# Fitting a minibinder to a ribonuclease P protein

The target is the protein component of ribonuclease P from Piscirickettsiaceae, part of the enzyme that trims precursor tRNAs. The site spans helices, strands and loops, with hydrophobic side chains set among many arginines and lysines.

Target sequence: MASRQNADSPDKPEDASAAQAAQSQTAECASGLLDYDALLAGETFPKALRLRKPGEFRHVFANATRFANRHWTFLVRENGLPIPRMGLAIARKQAGKAHDRNRIKRIARECFRKQKRALVGYDIVILARQGVADVDNATLVRSFEHLVRKIRKHFQTKDTQ

Starting binder, 63 residues: MELEEIIEELRELKENGASPDLVQIATAEIYINRDIMSKEDLEIVDSLFSRFNIDDDFEFDFD

Predicted starting complex, target first:
């Protein structure tokens, strides 16, 4: 994909009663009916913050900035929305057992929902790199957080330019 | 990017011995586009996967 950027360098309101509403607001984002403060509140991962359709994934792949480290690859594209959205693309060969893939997905979702306010404005597709099934949870979490910091630094610098 | 360009990118990456990370990304992009490819494009993809022994399969989390 010639439009992809390798930006690794390696390589910018939240108080609402969001928790009780998070799972029921899955269809509202595109209509403008969503309470964005509620979606960003706490550490929930409502369906509105998820990439759920093939076309949404294709849109990110078509023009993404790539951030990668030892364990993760994030493909990041500005979405023009006051929320972040995340999707997962896990190669079965890289984590062949379903238990391993489910653990990797759980870690990524937990990290994303805790850091969602830092990622507002971006759609993110996350791929797990070779060997992640053998890496402990704490290391994968730290590695995820490292890429979140890279993303913020990259777009903060771009905005000041 | 046109679907033919997506397919050509994977071919070039494999022919040039590119890093597994870049190949993984290109393979995943083909995978998410398979449902909108023509039969001719799918035949090219399947031939390419066979030629380079690409057997990766992706689980996209649509839930």
């Amino acid at each position: 994909m010639a439009s992809r950027q390798n930006a690794d360098s390696p390589d910018k309101p939240e108080d609402a009663s969001a928790a009780q509403a998070a799972q029921s607001q899955t269809a509202e984002c595109a209509s403008g009916l969503l309470d964005y403060d509620a979606l960003l509140a706490g550490e929930t991962f409502p369906k509105a913050l998820r990439l759920r359709k093939p076309g949404e994934f294709r849109h990110v792949f078509a023009n993404a900035t790539r951030f990668a480290n030892r364990h993760w690859t994030f493909l990041v594209r500005e979405n023009g929305l006051p929320i972040p959205r995340m999707g997962l693309a896990i190669a079965r060969k890289q984590a062949g057992k379903a238990h391993d893939r489910n653990r990797i997905k759980r870690i990524a979702r937990e990290c994303f929902r805790k850091q969602k306010r830092a990622l507002v404005g971006y759609d993110i597709v996350i791929l797990a790199r070779q060997g992640v099934a053998d890496v402990d949870n704490a290391t994968l979490v730290r590695s995820f957080e490292h890429l979140v910091r890279k993303i913020r630094k990259h777009f903060q610098t771009k905005d000041t330019q | 990017m046109e679907l033919e360009e997506i397919i050509e990118e994977l071919r070039e990456l494999k022919e040039n011995g590119a890093s597994p990370d870049l190949v993984q990304i290109a393979t995943a992009e083909i995978y998410i586009n398979r449902d909108i490819m023509s039969k001719e494009d799918l035949e090219i993809v399947d031939s390419l996967f066979s030629r380079f022994n690409i057997d990766d399969d992706f689980e996209f989390d649509f839930d």

All structures and effects on binding here are computed predictions, not measurements. Each candidate makes substitutions in the baseline, the best binder so far, and they carry forward only where stated.

## The second helix

Binder E29 forms a salt bridge with target R4 and rests against target F61. Does E29->Y bind more tightly or more loosely than the starting design?

Far more loosely, by prediction. Y29 touches target F61 and A62 but makes no salt bridge. The ring may fit poorly here, or the basic surroundings may favor an acid.

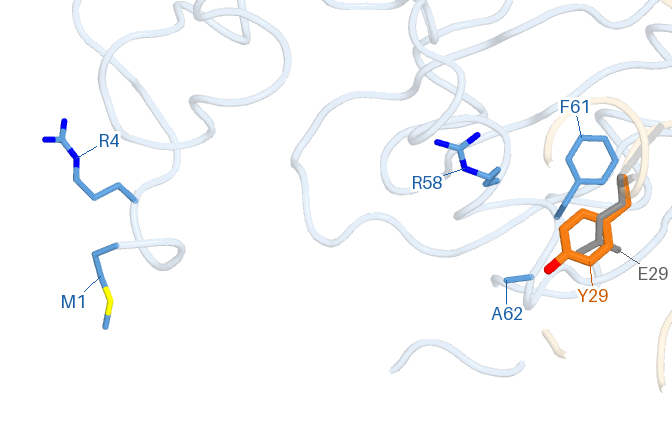
E29->Y near target R4, F61 and A62, with the old side chain gray, the new one orange and target residues blue. Here and below, any dashes link polar atoms that lie close in one sampled model; the text follows the consensus of the predictions, so the two can differ.

Binder D21 pairs with target R66 and R129 and hydrogen-bonds to target T73. Does D21->E outperform the baseline?

No, predicted performance is on par. The longer acid keeps only the R66 bridge and loses the hydrogen bond, while lying against target A68 and R129, which may compensate.

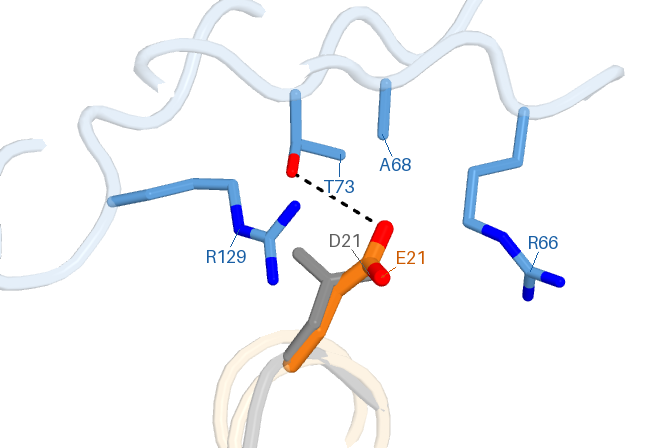
D21->E beside target R66, A68, T73 and R129.

## The strand and its partner helix

Binder D56 touches target K93, and D57 pairs with target R92. F58 covers target A89 and A91, and E59 bridges to target R101 and K105. Would D56->Y/D57->E/F58->I/E59->D be preferred over the baseline?

Yes, it is predicted to bind better and becomes the baseline. Y56 adds contact with target A91, I58 covers both alanines, and binder Q24 gains a hydrogen bond to target Q94. E57 and D59 keep their backbone pairing, though D59 bridges only to target K105. Improved packing may outweigh the lost bridge, but no single substitution can be credited.

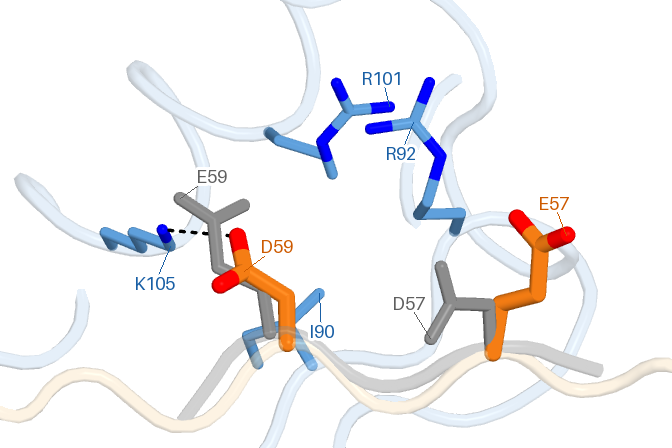
E59->D and D57->E with target I90, R92, R101 and K105.

Binder I25 and E29 both touch target F61, while E57 and D61 pair with target R92 and R109, respectively. Does I25->K/E29->K/E57->Y/D61->Q raise, lower or preserve binding?

It sharply lowers predicted binding, and the binder cannot be placed reliably. Removing three acids and adding two lysines probably works against this positive surface.

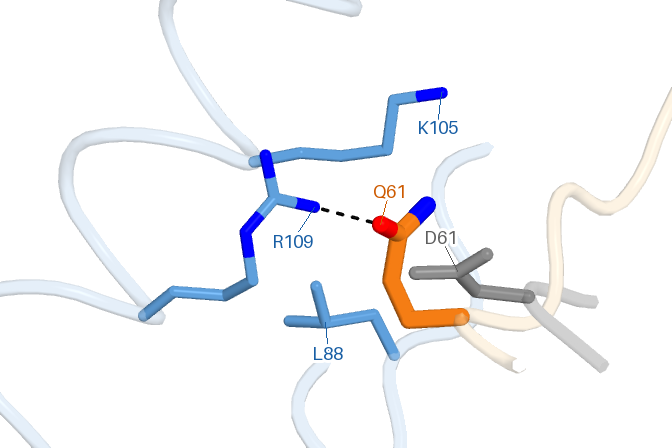
D61->Q near target L88, K105 and R109.

Binder S38 and D41 make no lasting target contact, E57 pairs with target R92, and I58 covers target A89 and A91. Is S38->T/D41->Q/E57->D/I58->F expected to enhance or reduce affinity?

It is expected to do neither. Binder D57 and F58 make the same contacts as the residues they replace, suggesting that both positions accept related side chains.

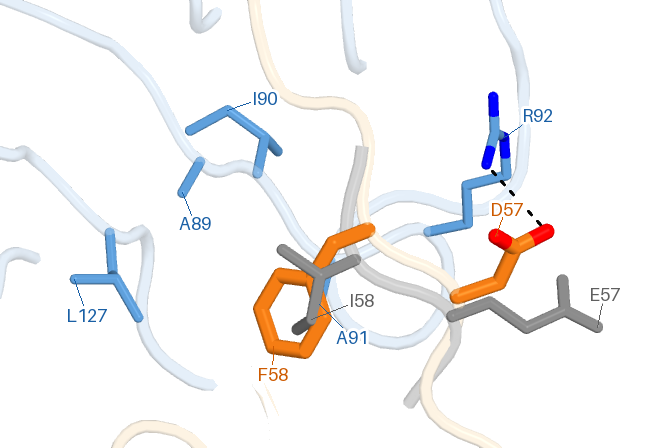
E57->D and I58->F with target A89, A91 and R92.

Binder D21 bridges target R66 and R129, E29 touches target F61, Y56 lies against target A91 and K93, and D63 grazes target R50 and R52. Does D21->E/E29->Y/Y56->W/D63->N bind more tightly or more loosely?

Much more loosely in the model. E21 loses the R129 bridge, W56 loses A91, and binder Q24 leaves target Q94, although N63 gains a backbone hydrogen bond to target R50. Given its earlier result, E29->Y is a likely contributor.

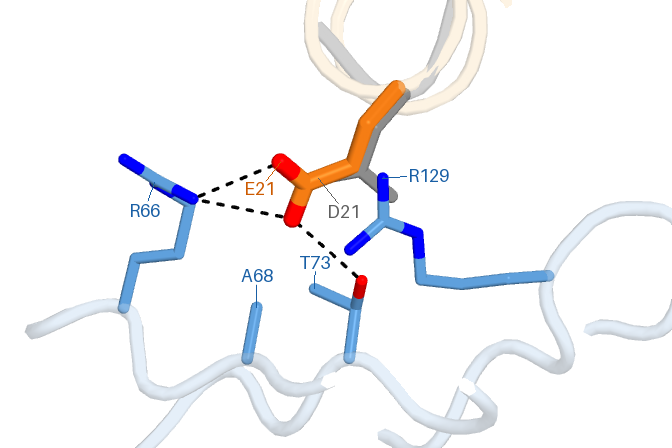
D21->E among target R66, A68, T73 and R129.

Binder D21 still holds target R66, T73 and R129 in this baseline. Does D21->E alone outperform it?

No, it is predicted to underperform. E21 merely rests on target R129, without either salt bridge, and binder L22 loses target R66. The shorter acid seems better placed, and a substitution tolerated in one background can cost something in another.

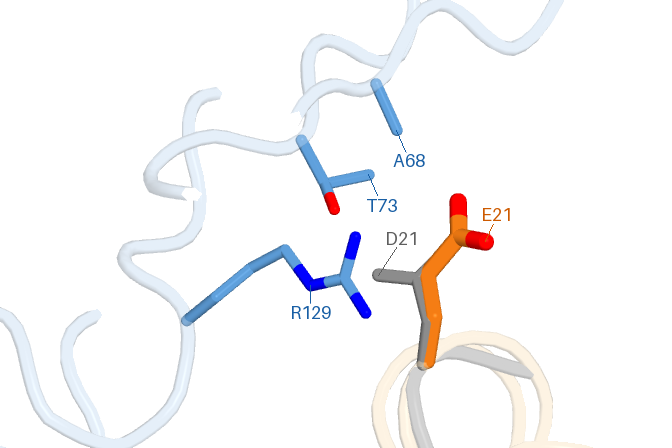
D21->E near target A68, T73 and R129, with the old binder laid onto the new pose.

Binder I25 sits among target F61, R66, T73 and L75, and Y56 touches target A91 and K93. D61 holds target L88 and R109, while F62 lies on target R52, K53, P54 and F57. Would I25->L/Y56->E/D61->A/F62->H be preferred?

No, the baseline is predicted to bind better. L25 loses target F61, A61 gives up the L88 backbone pairing and R109 bridge, and H62 moves toward target F45 and M86. The displaced tail may be responsible, but the effects cannot be separated.

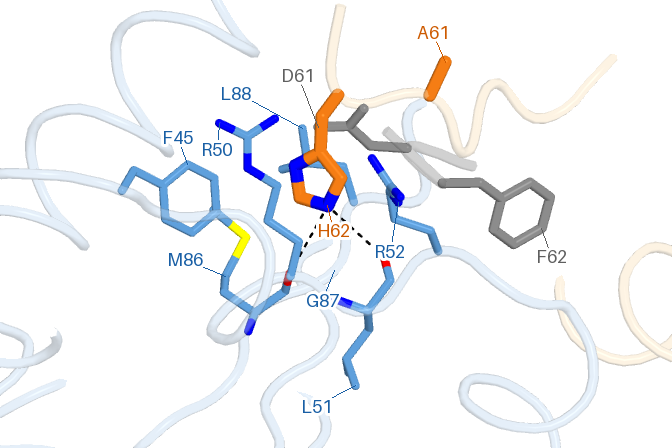
F62->H and D61->A near target F45, R50, M86 and L88, with the old binder laid onto the new pose.

## Around target R58 and F61

In the current baseline, binder E29 touches only target F61. Does E29->Y raise, lower or preserve binding?

It greatly lowers computed binding, with Y29 again touching target F61 and A62. There is no bridge to target R4 to lose this time, so the contacts do not explain the drop. Lost charge or added bulk could account for both results.

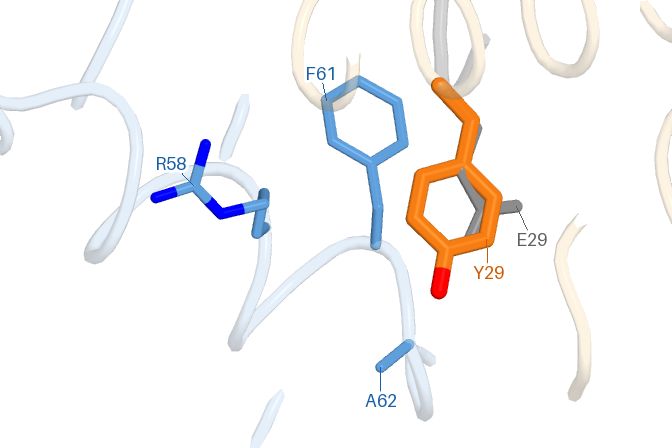
E29->Y beside target R58, F61 and A62.

Binder N33 leans on target R58. Is N33->S expected to enhance or reduce affinity?

It is expected to reduce it. S33 hardly reaches the arginine, the binder shifts, and its Q24 loses target Q94. Serine is probably too short to support this end of the helix.

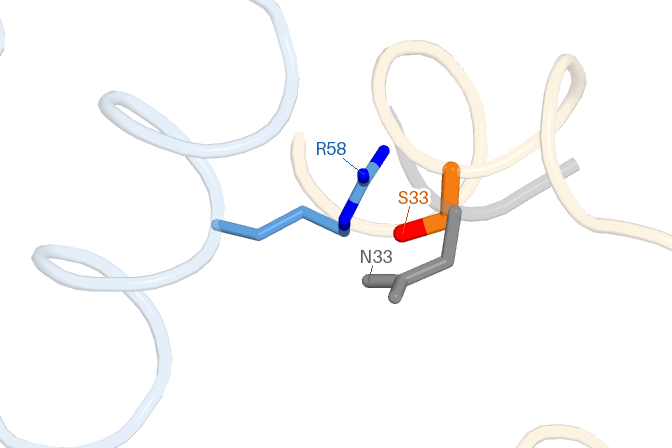
N33->S beside target R58.

Binder M1 grazes target A62, N33 meets target R58, I58 covers target A89 and A91, and F62 lies on target R52, K53, P54 and F57. Does M1->P/N33->Q/I58->F/F62->L bind more tightly or more loosely?

More loosely, by prediction. Q33 retains target R58, F58 adds target L127, and L62 keeps all its neighbors except target R52. These modest changes identify no clear cause.

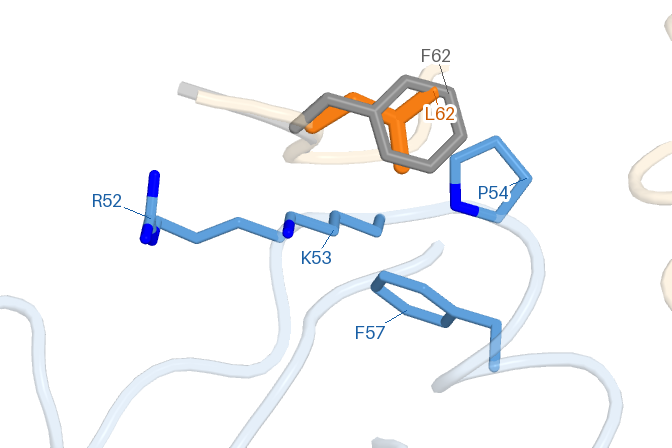
F62->L with target R52, K53, P54 and F57.

Binder E29 touches target F61, I36 touches target R58, E57 pairs with target R92, and I58 covers target A89 and A91. Does E29->L/I36->Y/E57->F/I58->G outperform the baseline?

No, it is predicted to fall far short, and no dependable arrangement emerges. Two acids disappear, and glycine removes a packing side chain while probably loosening the strand.

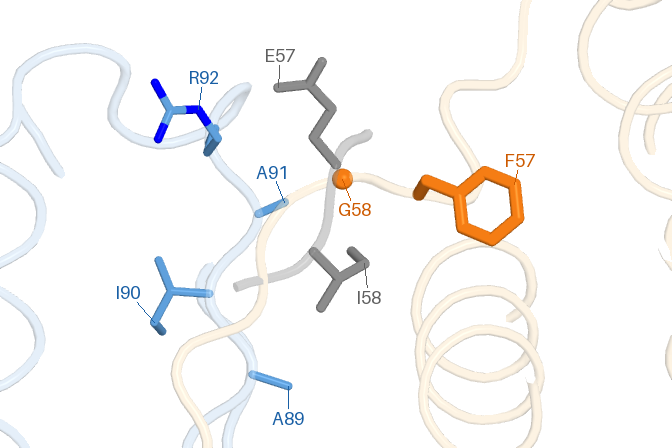
E57->F and I58->G near target A89, A91 and R92, with the variant laid onto the earlier design's pose.

## The helix face and the tail

Binder Q24 hydrogen-bonds to target Q94 and the backbone of target A128, and touches target L127. Would Q24->N be preferred?

No, the prediction favors the baseline. N24 keeps only the bond to Q94. Glutamine's extra methylene apparently provides the reach needed for the other two partners.

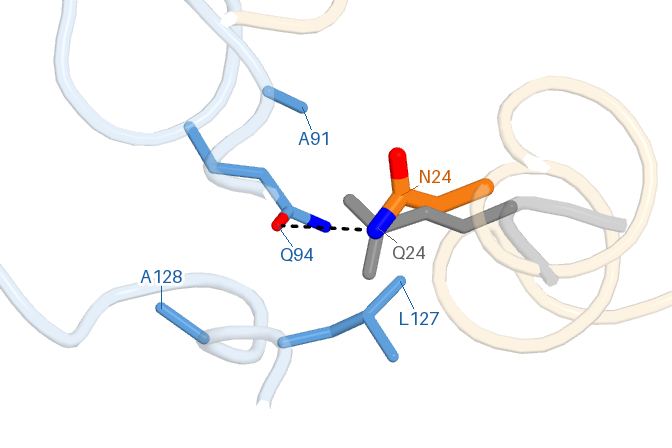
Q24->N among target A91, Q94, L127 and A128.

Binder F62 lies on target R52, K53, P54 and F57. Does F62->L alone raise, lower or preserve binding?

It raises predicted binding, and this candidate becomes the baseline. L62 keeps target K53, P54 and F57, while binder D63 gains backbone pairing with target R52. The smaller side chain may let the tail settle closer. The earlier loss in a group containing F62->L therefore probably arose from its companions or their combination.

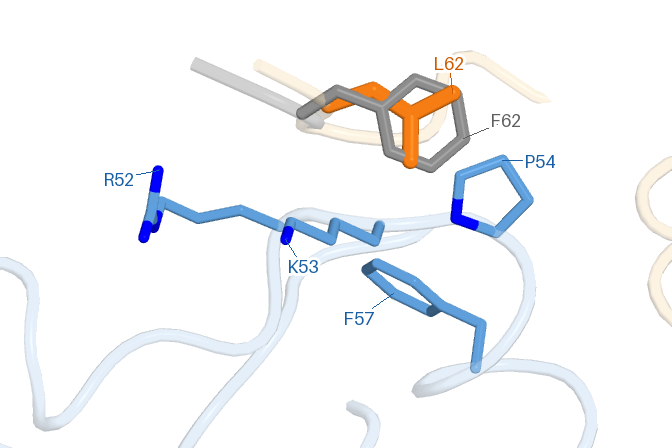
F62->L against target R52, K53, P54 and F57.

Binder N33 still leans on target R58. Is N33->S expected to enhance or reduce affinity in the new baseline?

A large reduction is expected. S33 again only brushes the arginine, with other contacts unchanged. This supports a need for reach, though it hardly explains the size of the loss.

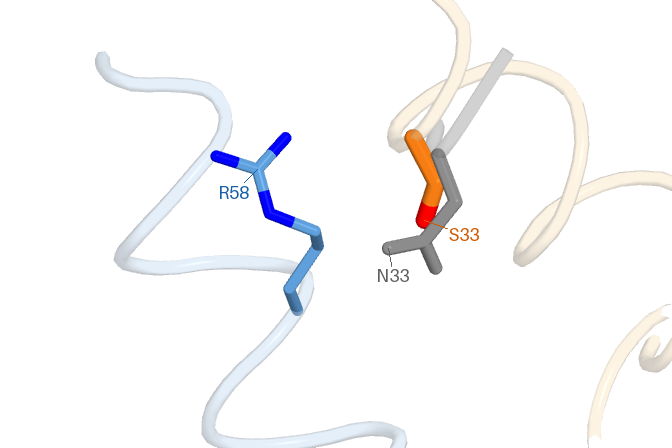
N33->S next to target R58.

Binder Q24 holds target Q94, L127 and A128, and E29 touches target F61. E57 pairs with target R92, and L62 covers target K53, P54 and F57. Does Q24->M/E29->L/E57->R/L62->Y bind more tightly or more loosely?

Far more loosely, according to the model, which finds no trustworthy placement. Methionine cannot reproduce the amide's hydrogen bonds, and binder R57 would likely repel target R92.

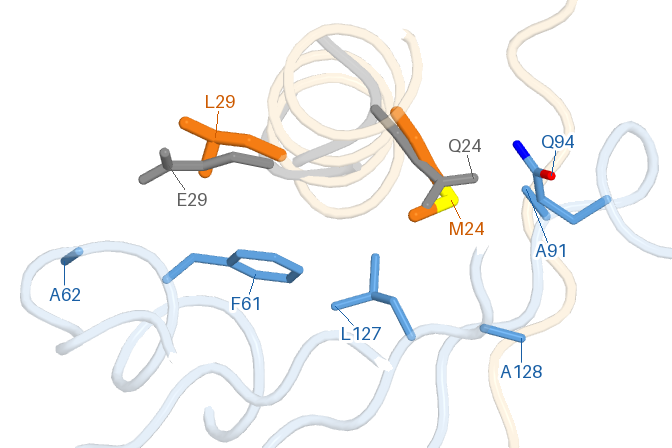
Q24->M and E29->L near target F61, Q94, L127 and A128.

Binder A26 has no persistent contact with the target. Does A26->Q outperform the baseline?

No, its predicted binding is weaker. Q26 finds no steady partner either, but binder L22 loses target R66, and Y56 moves from target K93 to Q94. The effect is presumably indirect, perhaps through how the helix sits.

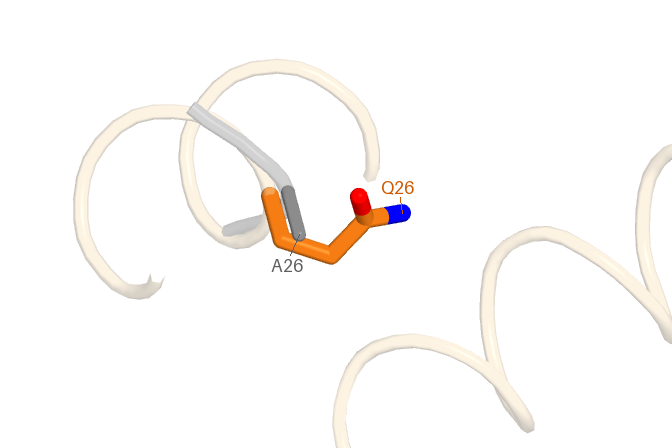
A26->Q, with no target residue close enough to be drawn.

Binder A28 touches target F61, while D35, E57 and D61 form salt bridges with target R58, R92 and R109, respectively. Would A28->Q/D35->S/E57->K/D61->L be preferred?

No, the baseline is predicted to bind far better, and the candidate's position is uncertain. Losing three bridging acids, one through charge reversal, is a plausible cause. Glutamine may also crowd target F61.

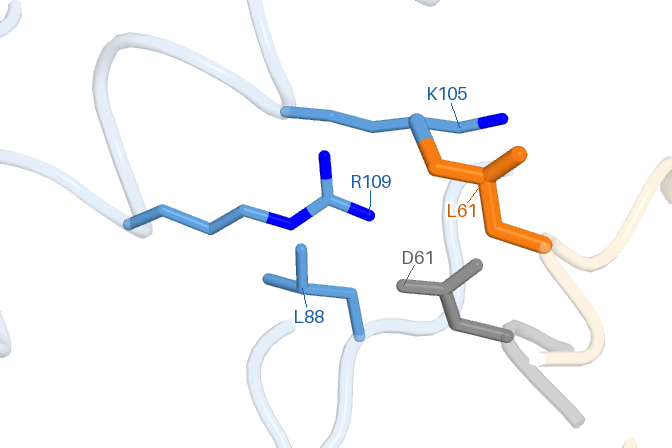
D61->L near target L88, K105 and R109.

Binder I25 nestles among target F61, R66, T73 and L75. Does I25->F raise, lower or preserve binding?

It lowers modelled binding by a wide margin. F25 keeps only target F61 and L75, binder D21 loses target T73, and binder L22 loses target R66. The ring seems too large to fit without disturbing its neighbors.

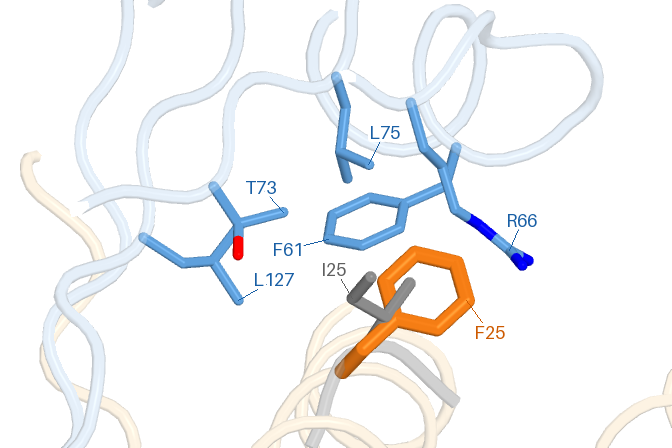
I25->F among target F61, R66, T73, L75 and L127.

## The whole interface

The best design carries D56->Y/D57->E/F58->I/E59->D/F62->L and is predicted to bind far better than the start, with a confidently modelled interface.

Final sequence: MELEEIIEELRELKENGASPDLVQIATAEIYINRDIMSKEDLEIVDSLFSRFNIDYEIDFDLD

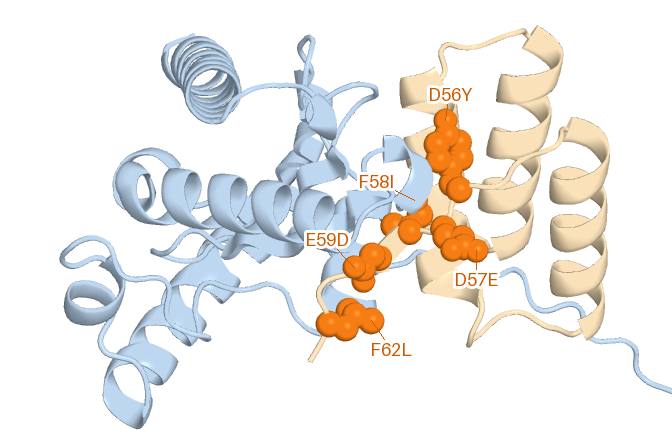
The final complex, with the target pale blue, the binder pale orange and side chains that differ from the start as orange spheres.

On the binder's helix, the predictions favor compact hydrophobic residues (I25, A28 and I32) around target F61, bordered by polar residues of suitable length. These are the short acid D21 between target R66 and R129, the longer amide Q24 reaching target Q94 and A128, and N33 against target R58. They also favor keeping binder E29 and A26, although contacts do not explain why.

Along the strand and tail, they favor alternating acidic and hydrophobic residues. Binder E57, D59, D61 and D63 pair with the target's backbone and bridge to target R92, K105, R109 and R52, respectively. Between them, isoleucine or phenylalanine at 58, F60, and leucine in preference to phenylalanine at 62 cover the target's hydrophobic surface.

The predictions disfavor aromatic rings at binder positions 25 and 29, shorter side chains at 24 and 33, and combinations that strip away acids or turn positive charges toward this basic site.